Fitting a minibinder to fumarylacetoacetate hydrolase

An isoleucine sits on a surface loop of this Bacillaceae fumarylacetoacetate hydrolase, offering a greasy side chain amid backbone groups that can accept hydrogen bonds. A 73-residue helical minibinder was modelled against it. Every structure and binding effect described here came from computation, and none was measured.

The target sequence: MTNIYCVGRNYALHAKELQNDIPTAPFLFLKPTHALVCGDDREIVLPGGKGDLHYEAELVIHIGKEYEKGMTVDEVVDQMTIGIDFTLRDVQTECKKQGKPWLQAKGFKNSALVGSFIPFPGEEECKKTFFSLEKNDQTVQNGCIKNMIFTLQEIIDFTGLHYGIGRGDLIFTGTPEGVGAVQNGDTLRLFWGDQELGSSHVRVKGE

The starting binder: DFIDWFVKEILPNSDNSEEILREAVRAAKEEGDEEFLADLFRALRREARKAKGNPALEKRILDLIKAAWDELQ

Folding the sequences together gives this model.
């Protein structure tokens, strides 16, 4: 059983970039499990004709055991990767204006891309490593969880206490600044430090 | 350390705490110092939690958090 929890507005400079209000607690939304796709050098088909389509590179944690109050993130999380929270940006902006849920903008097929999972090195070790996204051989995002407004521990505590976290759940933990457009034919590569964790070739439907 | 000093010396004692905070946020924004910004917001949240049971202080800290965020925009 897999939930895909996503944390929004978790990097100050990304939030500034989109002029979002600061959340007082972790801001969560969901992607359906069928949004999940592996970035194993495959073609990824994304929607076209719906305005700007954006990448959002994010550290993704995999839950290894059910959360109970008082557990540390290092006890709960067993694996991690880097992923892309694909977003229909113009659709999201309209959802925000109308007070609508973000499913249309965030929950479409292939919108939750993940690289290869590696053992979780622990929260403190993750603070020492930058992750990055390259688009067509150009680094477009470079982030580190030391820069998150809500820490991994805070995310686990909030999500576990309010909604529950079980074995197999994924959490996309937020994106740093540098979000931008994805175009038909783009190649996207994900890195943990110097280690490539995933790659994908974008096809925008109807292009 | 600015954050430690602000929390200990400015926040409890100074009528100009908002302006001092906004100047720090403005400087960090111009420098791209995202780690400072993250540390600052986390520290202010901790202070708001400690102030639970003192509604006037808690509100003042929450207002400072909003002011810092507004300055970042």
């Amino acid at each position: 059983m897999t939930n895909i929890y996503c944390v929004g507005r978790n990097y100050a400079l990304h939030a500034k970039e989109l002029q979002n209000d600061i959340p007082t607690a972790p801001f969560l939304f969901l992607k359906p499990t069928h949004a999940l796709v592996c970035g194993d050098d495959r073609e990824i088909v994304l929607p076209g004709g719906k305005g700007d389509l954006h990448y959002e590179a994010e550290l993704v944690i995999h839950i290894g055991k059910e959360y109970e109050k008082g557990m540390t993130v290092d006890e709960v999380v067993d694996q991690m990767t880097i992923g892309i929270d694909f977003t229909l940006r113009d659709v999201q902006t309209e959802c925000k204006k109308q007070g609508k849920p973000w499913l249309q903008a965030k929950g479409f097929k292939n919108s939750a891309l993940v690289g290869s999972f590696i053992p979780f090195p622990g929260e403190e070790e993750c603070k020492k490593t930058f992750f990055s996204l390259e688009k067509n051989d150009q680094t477009v995002q470079n982030g580190c969880i030391k820069n998150m407004i809500f820490t991994l521990q805070e995310i686990i505590d909030f999500t576990g206490l309010h909604y529950g976290i079980g074995r197999g759940d994924l959490i996309f933990t937020g994106t740093p600044e540098g979000v931008g457009a994805v175009q038909n034919g783009d190649t996207l590569r994900l890195f943990w430090g110097d280690q490539e964790l995933g790659s994908s070739h974008v096809r925008v439907k109807g292009e | 350390d600015f954050i430690d000093w602000f929390v200990k010396e400015i926040l409890p004692n100074s009528d100009n705490s908002e302006e001092i905070l906004r100047e720090a946020v403005r400087a960090a924004k111009e420098e791209g110092d995202e780690e400072f910004l993250a540390d600052l917001f986390r520290a202010l949240r901790r202070e708001a939690r400690k102030a639970k049971g003192n509604p006037a202080l808690e509100k003042r800290i929450l207002d400072l958090i909003k002011a810092a965020w507004d300055e970042l925009q």

That isoleucine is the target's Ile149, and the binder's third and fourth helices faced both its loop and the stretch following target Tyr11. Each mutant was made from the best design so far, the incumbent, and compared with it. All changes were in the binder.

The first mutant combined p.Phe41Ile and p.Arg42Gln on helix 3. Phe41 had grazed target Ile149, and Arg42 had hydrogen-bonded to the backbone of target Met148. Predicted binding was weaker. Ile41 packed against Ile149 and Gln42 kept the bond, but binder Glu34 lost its contact with target Tyr11 and its bond to the Leu13 backbone, suggesting a shift in how the helix sat.

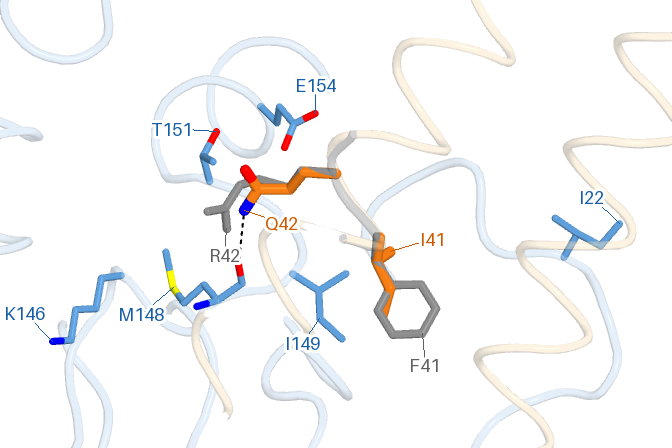
Changes p.Phe41Ile and p.Arg42Gln near target Met148 and Ile149, with old side chains gray, new ones orange and target residues blue. Here and below, any dashes link polar atoms that lie close in one sampled model; only those that persist from model to model count as bonds in the text.

The same positions, facing target Ile149 and Met148, next received p.Phe41Gln and p.Arg42Glu. Predicted binding fell sharply, and the binder could not be placed reliably. Glutamate cannot donate a hydrogen bond to a backbone carbonyl, and glutamine is a poor partner for isoleucine, so either may have contributed.

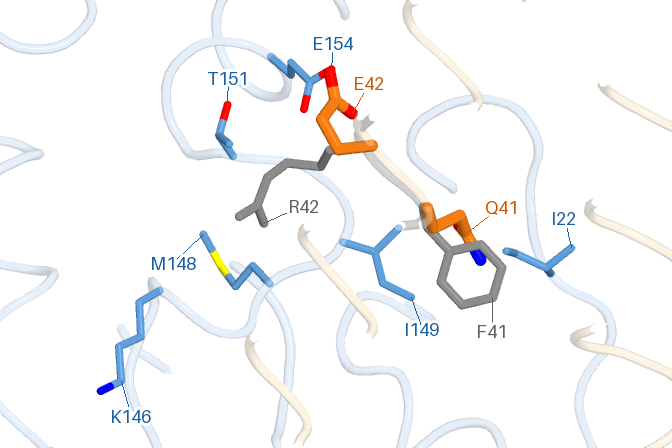
Changes p.Phe41Gln and p.Arg42Glu, laid onto the incumbent's pose near target Met148 and Ile149.

Then came p.Glu35Pro, p.Trp69Phe and p.Leu72Asp. Glu35 had formed a salt bridge with target Lys146, while Trp69 and Leu72 on helix 4 had rested on target Ile149 and Ala12, respectively. Predicted binding was much weaker, with no dependable arrangement of the complex. Proline removes the charge pair and can distort a helix, while aspartate puts charge at a nonpolar contact.

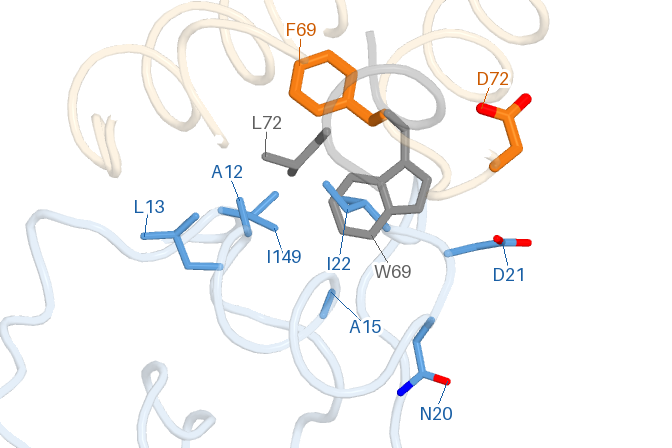
Changes p.Trp69Phe and p.Leu72Asp near target Ala12 and Ile149.

Another mutant paired p.Glu34Leu with p.Arg45Trp. Glu34 had touched target Tyr11, Leu13 and Asn147. Arg45 had bonded to the target's Ile149 backbone, packed against Phe150 and formed a salt bridge with Glu154. The result was far weaker predicted binding and an uncertain placement. Tryptophan lacks arginine's charge and flexible reach, a plausible cause, though it was not tested alone.

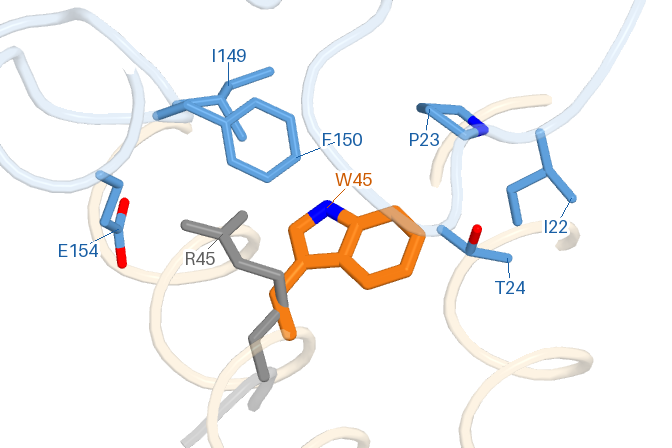
Change p.Arg45Trp near target Ile149, Phe150 and Glu154.

With p.Glu34Val and p.Phe41Trp, the residues replaced were the glutamate bonded to target Leu13 and the phenylalanine brushing target Ile149. Predicted binding weakened greatly. Val34 still touched Leu13 and Asn147, without the hydrogen bond, and Trp41 packed against Ile149. These contacts hardly explain so large a drop.

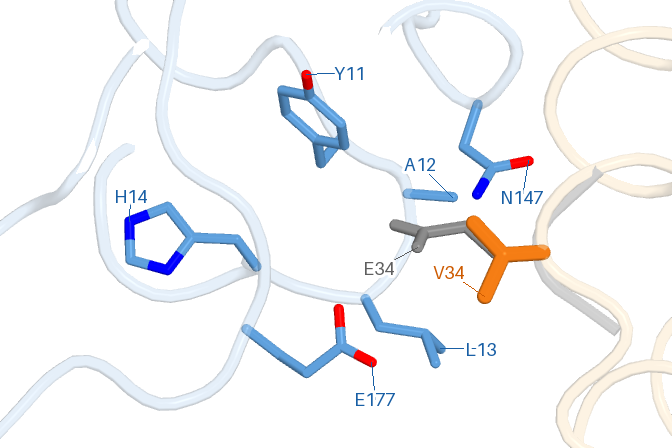
Change p.Glu34Val near target Tyr11, Leu13 and Asn147.

The changes p.Leu37Asp and p.Leu72Glu replaced two leucines that had both leaned on target Ala12. Predicted binding was far weaker, and no convincing complex emerged. An alanine's methyl group offers nothing to offset the cost of stripping water from acidic side chains, which probably hurt.

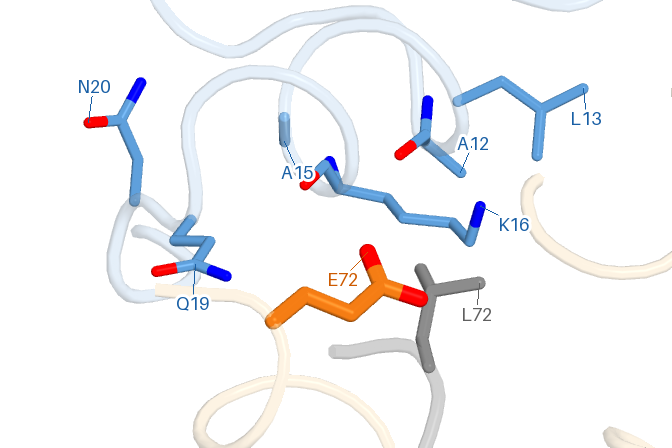
Change p.Leu72Glu, laid onto the incumbent's pose near target Ala12 and Ala15.

Helix 3 then took p.Ala38Phe, p.Phe41Val and p.Arg45His. Ala38 had sat against target Asn147, Phe41 beside Ile149, and Arg45 across Ile149, Phe150 and Glu154. Much weaker predicted binding followed, with the binder's position unresolved. The ring may have been too large for position 38, or the shorter, mostly neutral histidine unable to do arginine's work.

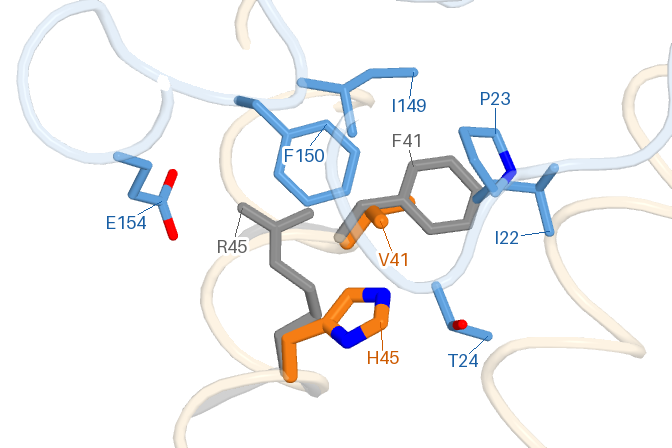
Changes p.Arg45His and p.Phe41Val, laid onto the incumbent's pose near target Ile149, Phe150 and Glu154.

Next were p.Glu34Asn and p.Phe41Tyr, again altering the contacts with target Tyr11, Leu13 and Asn147 and the light touch on Ile149. This mutant had weaker predicted binding. Asn34 gave up Tyr11 and the Leu13 bond but hydrogen-bonded to target Glu177, while Tyr41 packed against target Ile22 and Ile149. New contacts alone were evidently not enough.

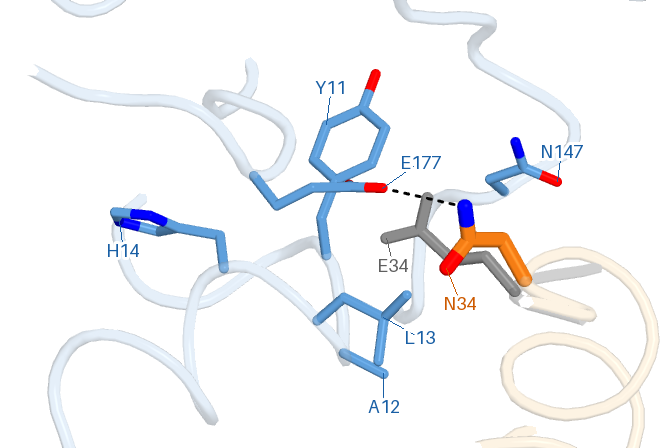
Change p.Glu34Asn near target Leu13, Asn147 and Glu177.

The pair p.Glu34Gly and p.Arg42Tyr replaced the side chains bonded to the backbones of target Leu13 and Met148. Predicted binding was essentially unchanged, and the incumbent stayed. Gly34 only skimmed target Leu13 and Asn147, and Tyr42 lay against target Glu154. Neither hydrogen bond seemed indispensable here, although gains and losses could have cancelled.

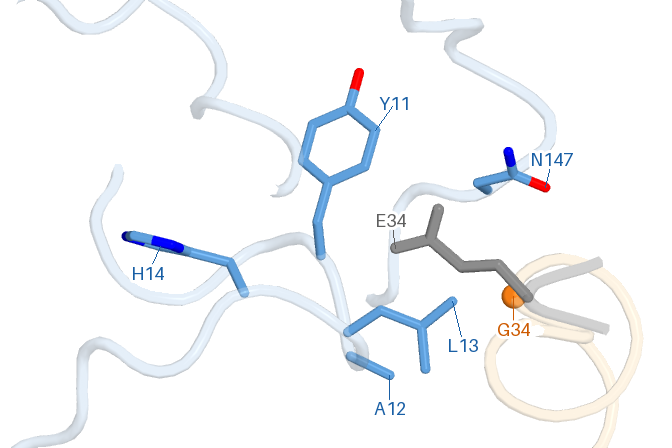
Change p.Glu34Gly near target Tyr11, Leu13 and Asn147.

The following mutant combined p.Glu34Gly, removing the same contacts around target Leu13, with p.Leu62Ile, at a helix 4 position that had made no consistent target contact. Predicted binding was stronger, and both changes entered the incumbent. Gly34 again made only glancing contact, but Ile62 packed against target Ile22 and binder Leu37 reached target Leu13. The binder may have settled into better nonpolar packing, though neither change can be credited alone.

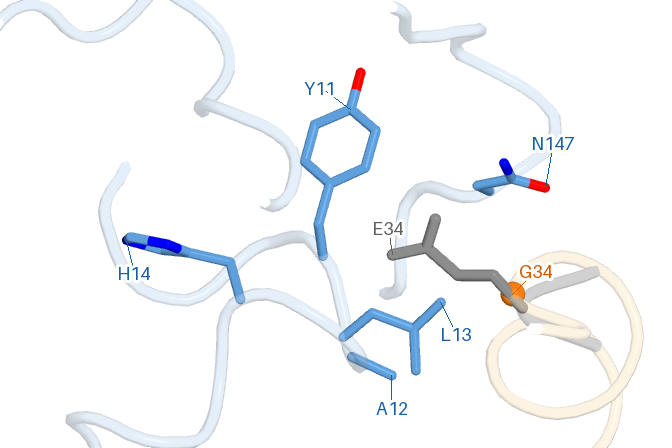
Change p.Glu34Gly beside target Ala12, Leu13 and Asn147.

Helix 4 next received p.Ile65Trp, p.Lys66Arg and p.Trp69Met. In the new incumbent, Ile65 had touched target Ile22 and Pro23, Lys66 had touched Ile22, and Trp69 had covered Leu18, Pro23 and Ile149. Predicted binding grew stronger, and all three were kept. Trp65 retained the packing and added a hydrogen bond to the target's Gln19 backbone. Arg66 bonded to the target's Asn20 backbone and formed a salt bridge with Asp21, while Met69 brushed Leu18 and Gln19. Binder Phe41 also gained target Ala12, and Arg45 gained Ile22. The trio probably suited a loop that mixes polar and greasy groups.

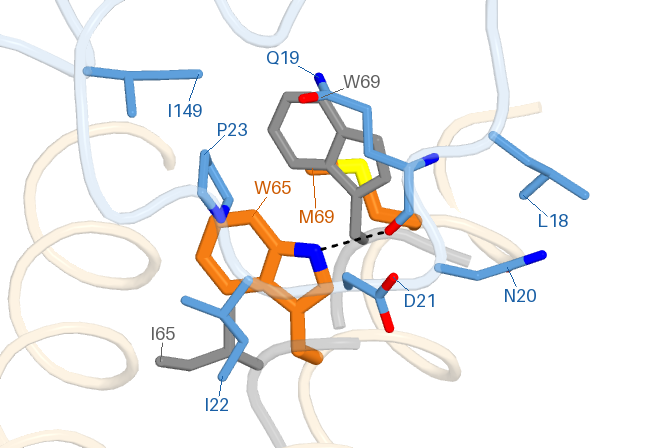
Changes p.Ile65Trp and p.Trp69Met along the target loop from Leu18 to Pro23.

Then p.Lys29Tyr on helix 2 was combined with p.Ala48Leu on helix 3. The old residues had made only faint contact with target Leu13 and Ile22, respectively. Stronger predicted binding made this the incumbent. Tyr29 packed against target Leu13 and Ala15, and Leu48 against Ile22, probably burying more nonpolar surface. Binder Leu72 gained target Ala15, Arg45 traded Ile22 for Thr24, and Leu37 let go of Ala12 and Leu13.

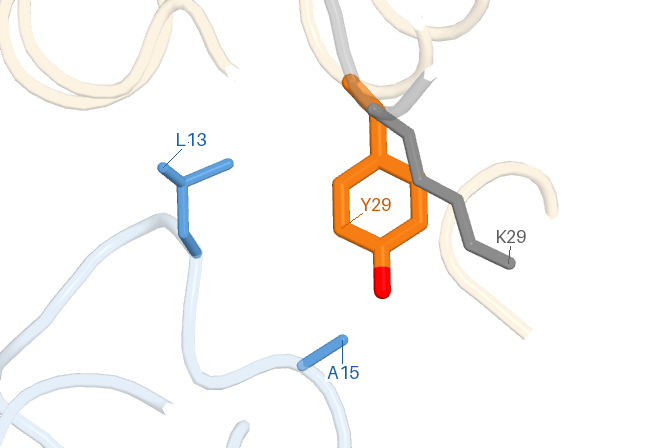
Change p.Lys29Tyr near target Leu13 and Ala15.

On helix 1, p.Trp5Arg and p.Ile10Leu replaced residues with no regular target contact. Predicted binding came out weaker. The new residues also stayed clear of the target, yet binder Tyr29 and Leu72 both lost target Ala15. Altered packing within the binder may have carried through to the interface.

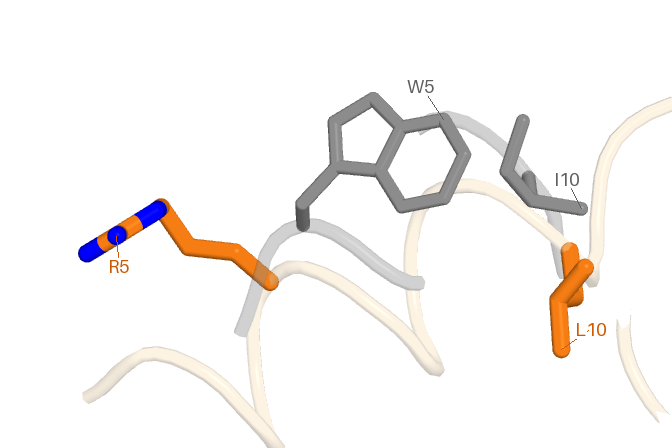
Changes p.Trp5Arg and p.Ile10Leu, with no target residue near enough to draw.

The changes p.Phe41Tyr and p.Arg42Tyr were then tried together. Phe41 had by now been packing against target Ala12 and Ile149, and Arg42 had touched Ile149 and Thr151 while bonding to the Met148 backbone. Predicted binding dropped steeply, leaving no trustworthy placement. Each tyrosine had appeared earlier in a mutant that still docked, so the trouble may have been their combination or the remodelled interface.

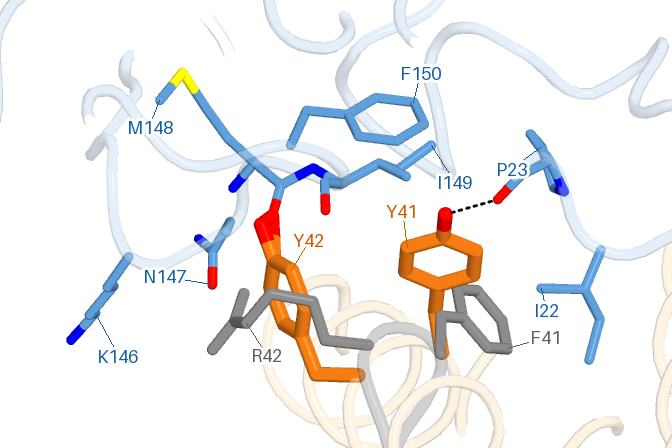
Changes p.Phe41Tyr and p.Arg42Tyr near target Met148 and Ile149.

With p.Arg66Met and p.Leu72Ala, the changes fell on the arginine that had touched target Asn20 and paired with Asp21, and the leucine resting on target Ala15. Predicted binding was much weaker. Met66 merely grazed target Ile22, and Ala72 scarcely reached Ala15. Binder Tyr29, Phe41 and Arg42 also lost target Ala15, Ile149 and Thr151, respectively. Removing a salt bridge and a nonpolar support together likely loosened the whole interface.

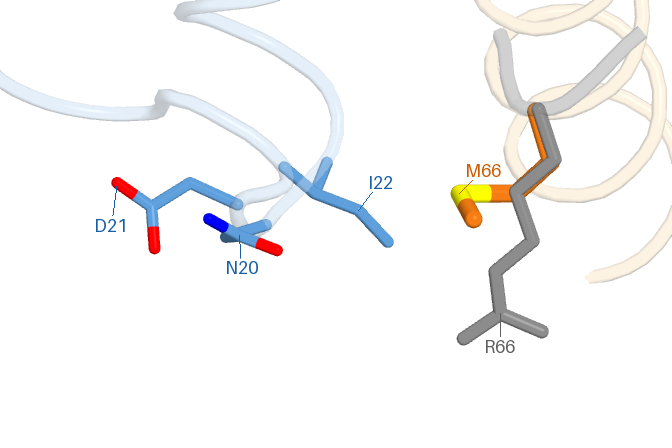
Change p.Arg66Met near target Asn20, Asp21 and Ile22.

The best design carried p.Lys29Tyr, p.Glu34Gly, p.Ala48Leu, p.Leu62Ile, p.Ile65Trp, p.Lys66Arg and p.Trp69Met. Its interface was modelled with confidence, and its predicted binding was far stronger than at the start.

Its sequence: DFIDWFVKEILPNSDNSEEILREAVRAAYEEGDGEFLADLFRALRRELRKAKGNPALEKRIIDLWRAAMDELQ

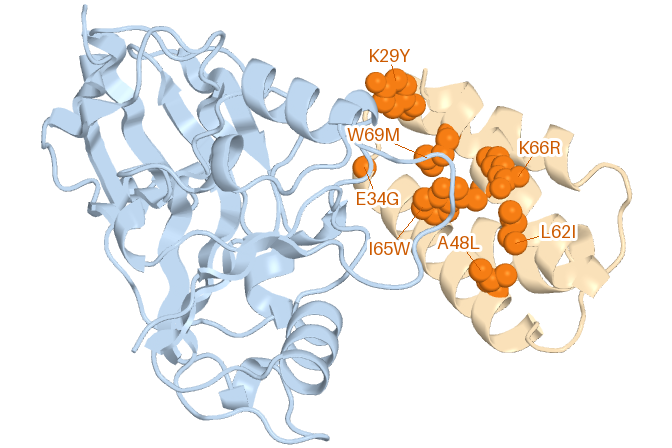
The final complex, with the target pale blue, the binder pale orange and the side chains that differ from the start as orange spheres.

Around the target's Ile149, the predictions favor binder Glu35 pairing with Lys146, a small Ala38 against Asn147, and Phe41 spanning Ala12 and Ile149. They also favor arginines at 42 and 45, bonding to the Met148 and Ile149 backbones, with Arg45 reaching Glu154. Along the target's other stretch, they favor binder Tyr29 over Leu13 and Ala15, Leu72 on Ala15, Leu48 on Ile22 and Met69 beside Leu18. Binder Trp65 supplied both packing and a bond to the Gln19 backbone, and Arg66 met the charge of Asp21.

Since changes came in groups, these preferences remain inferences. The predictions argue against acids at the binder's nonpolar positions 37 and 72, proline at 35, paired tyrosines at 41 and 42, and giving up the positive charge at 45 or 66. Even helix 1, away from the target, appears best left intact.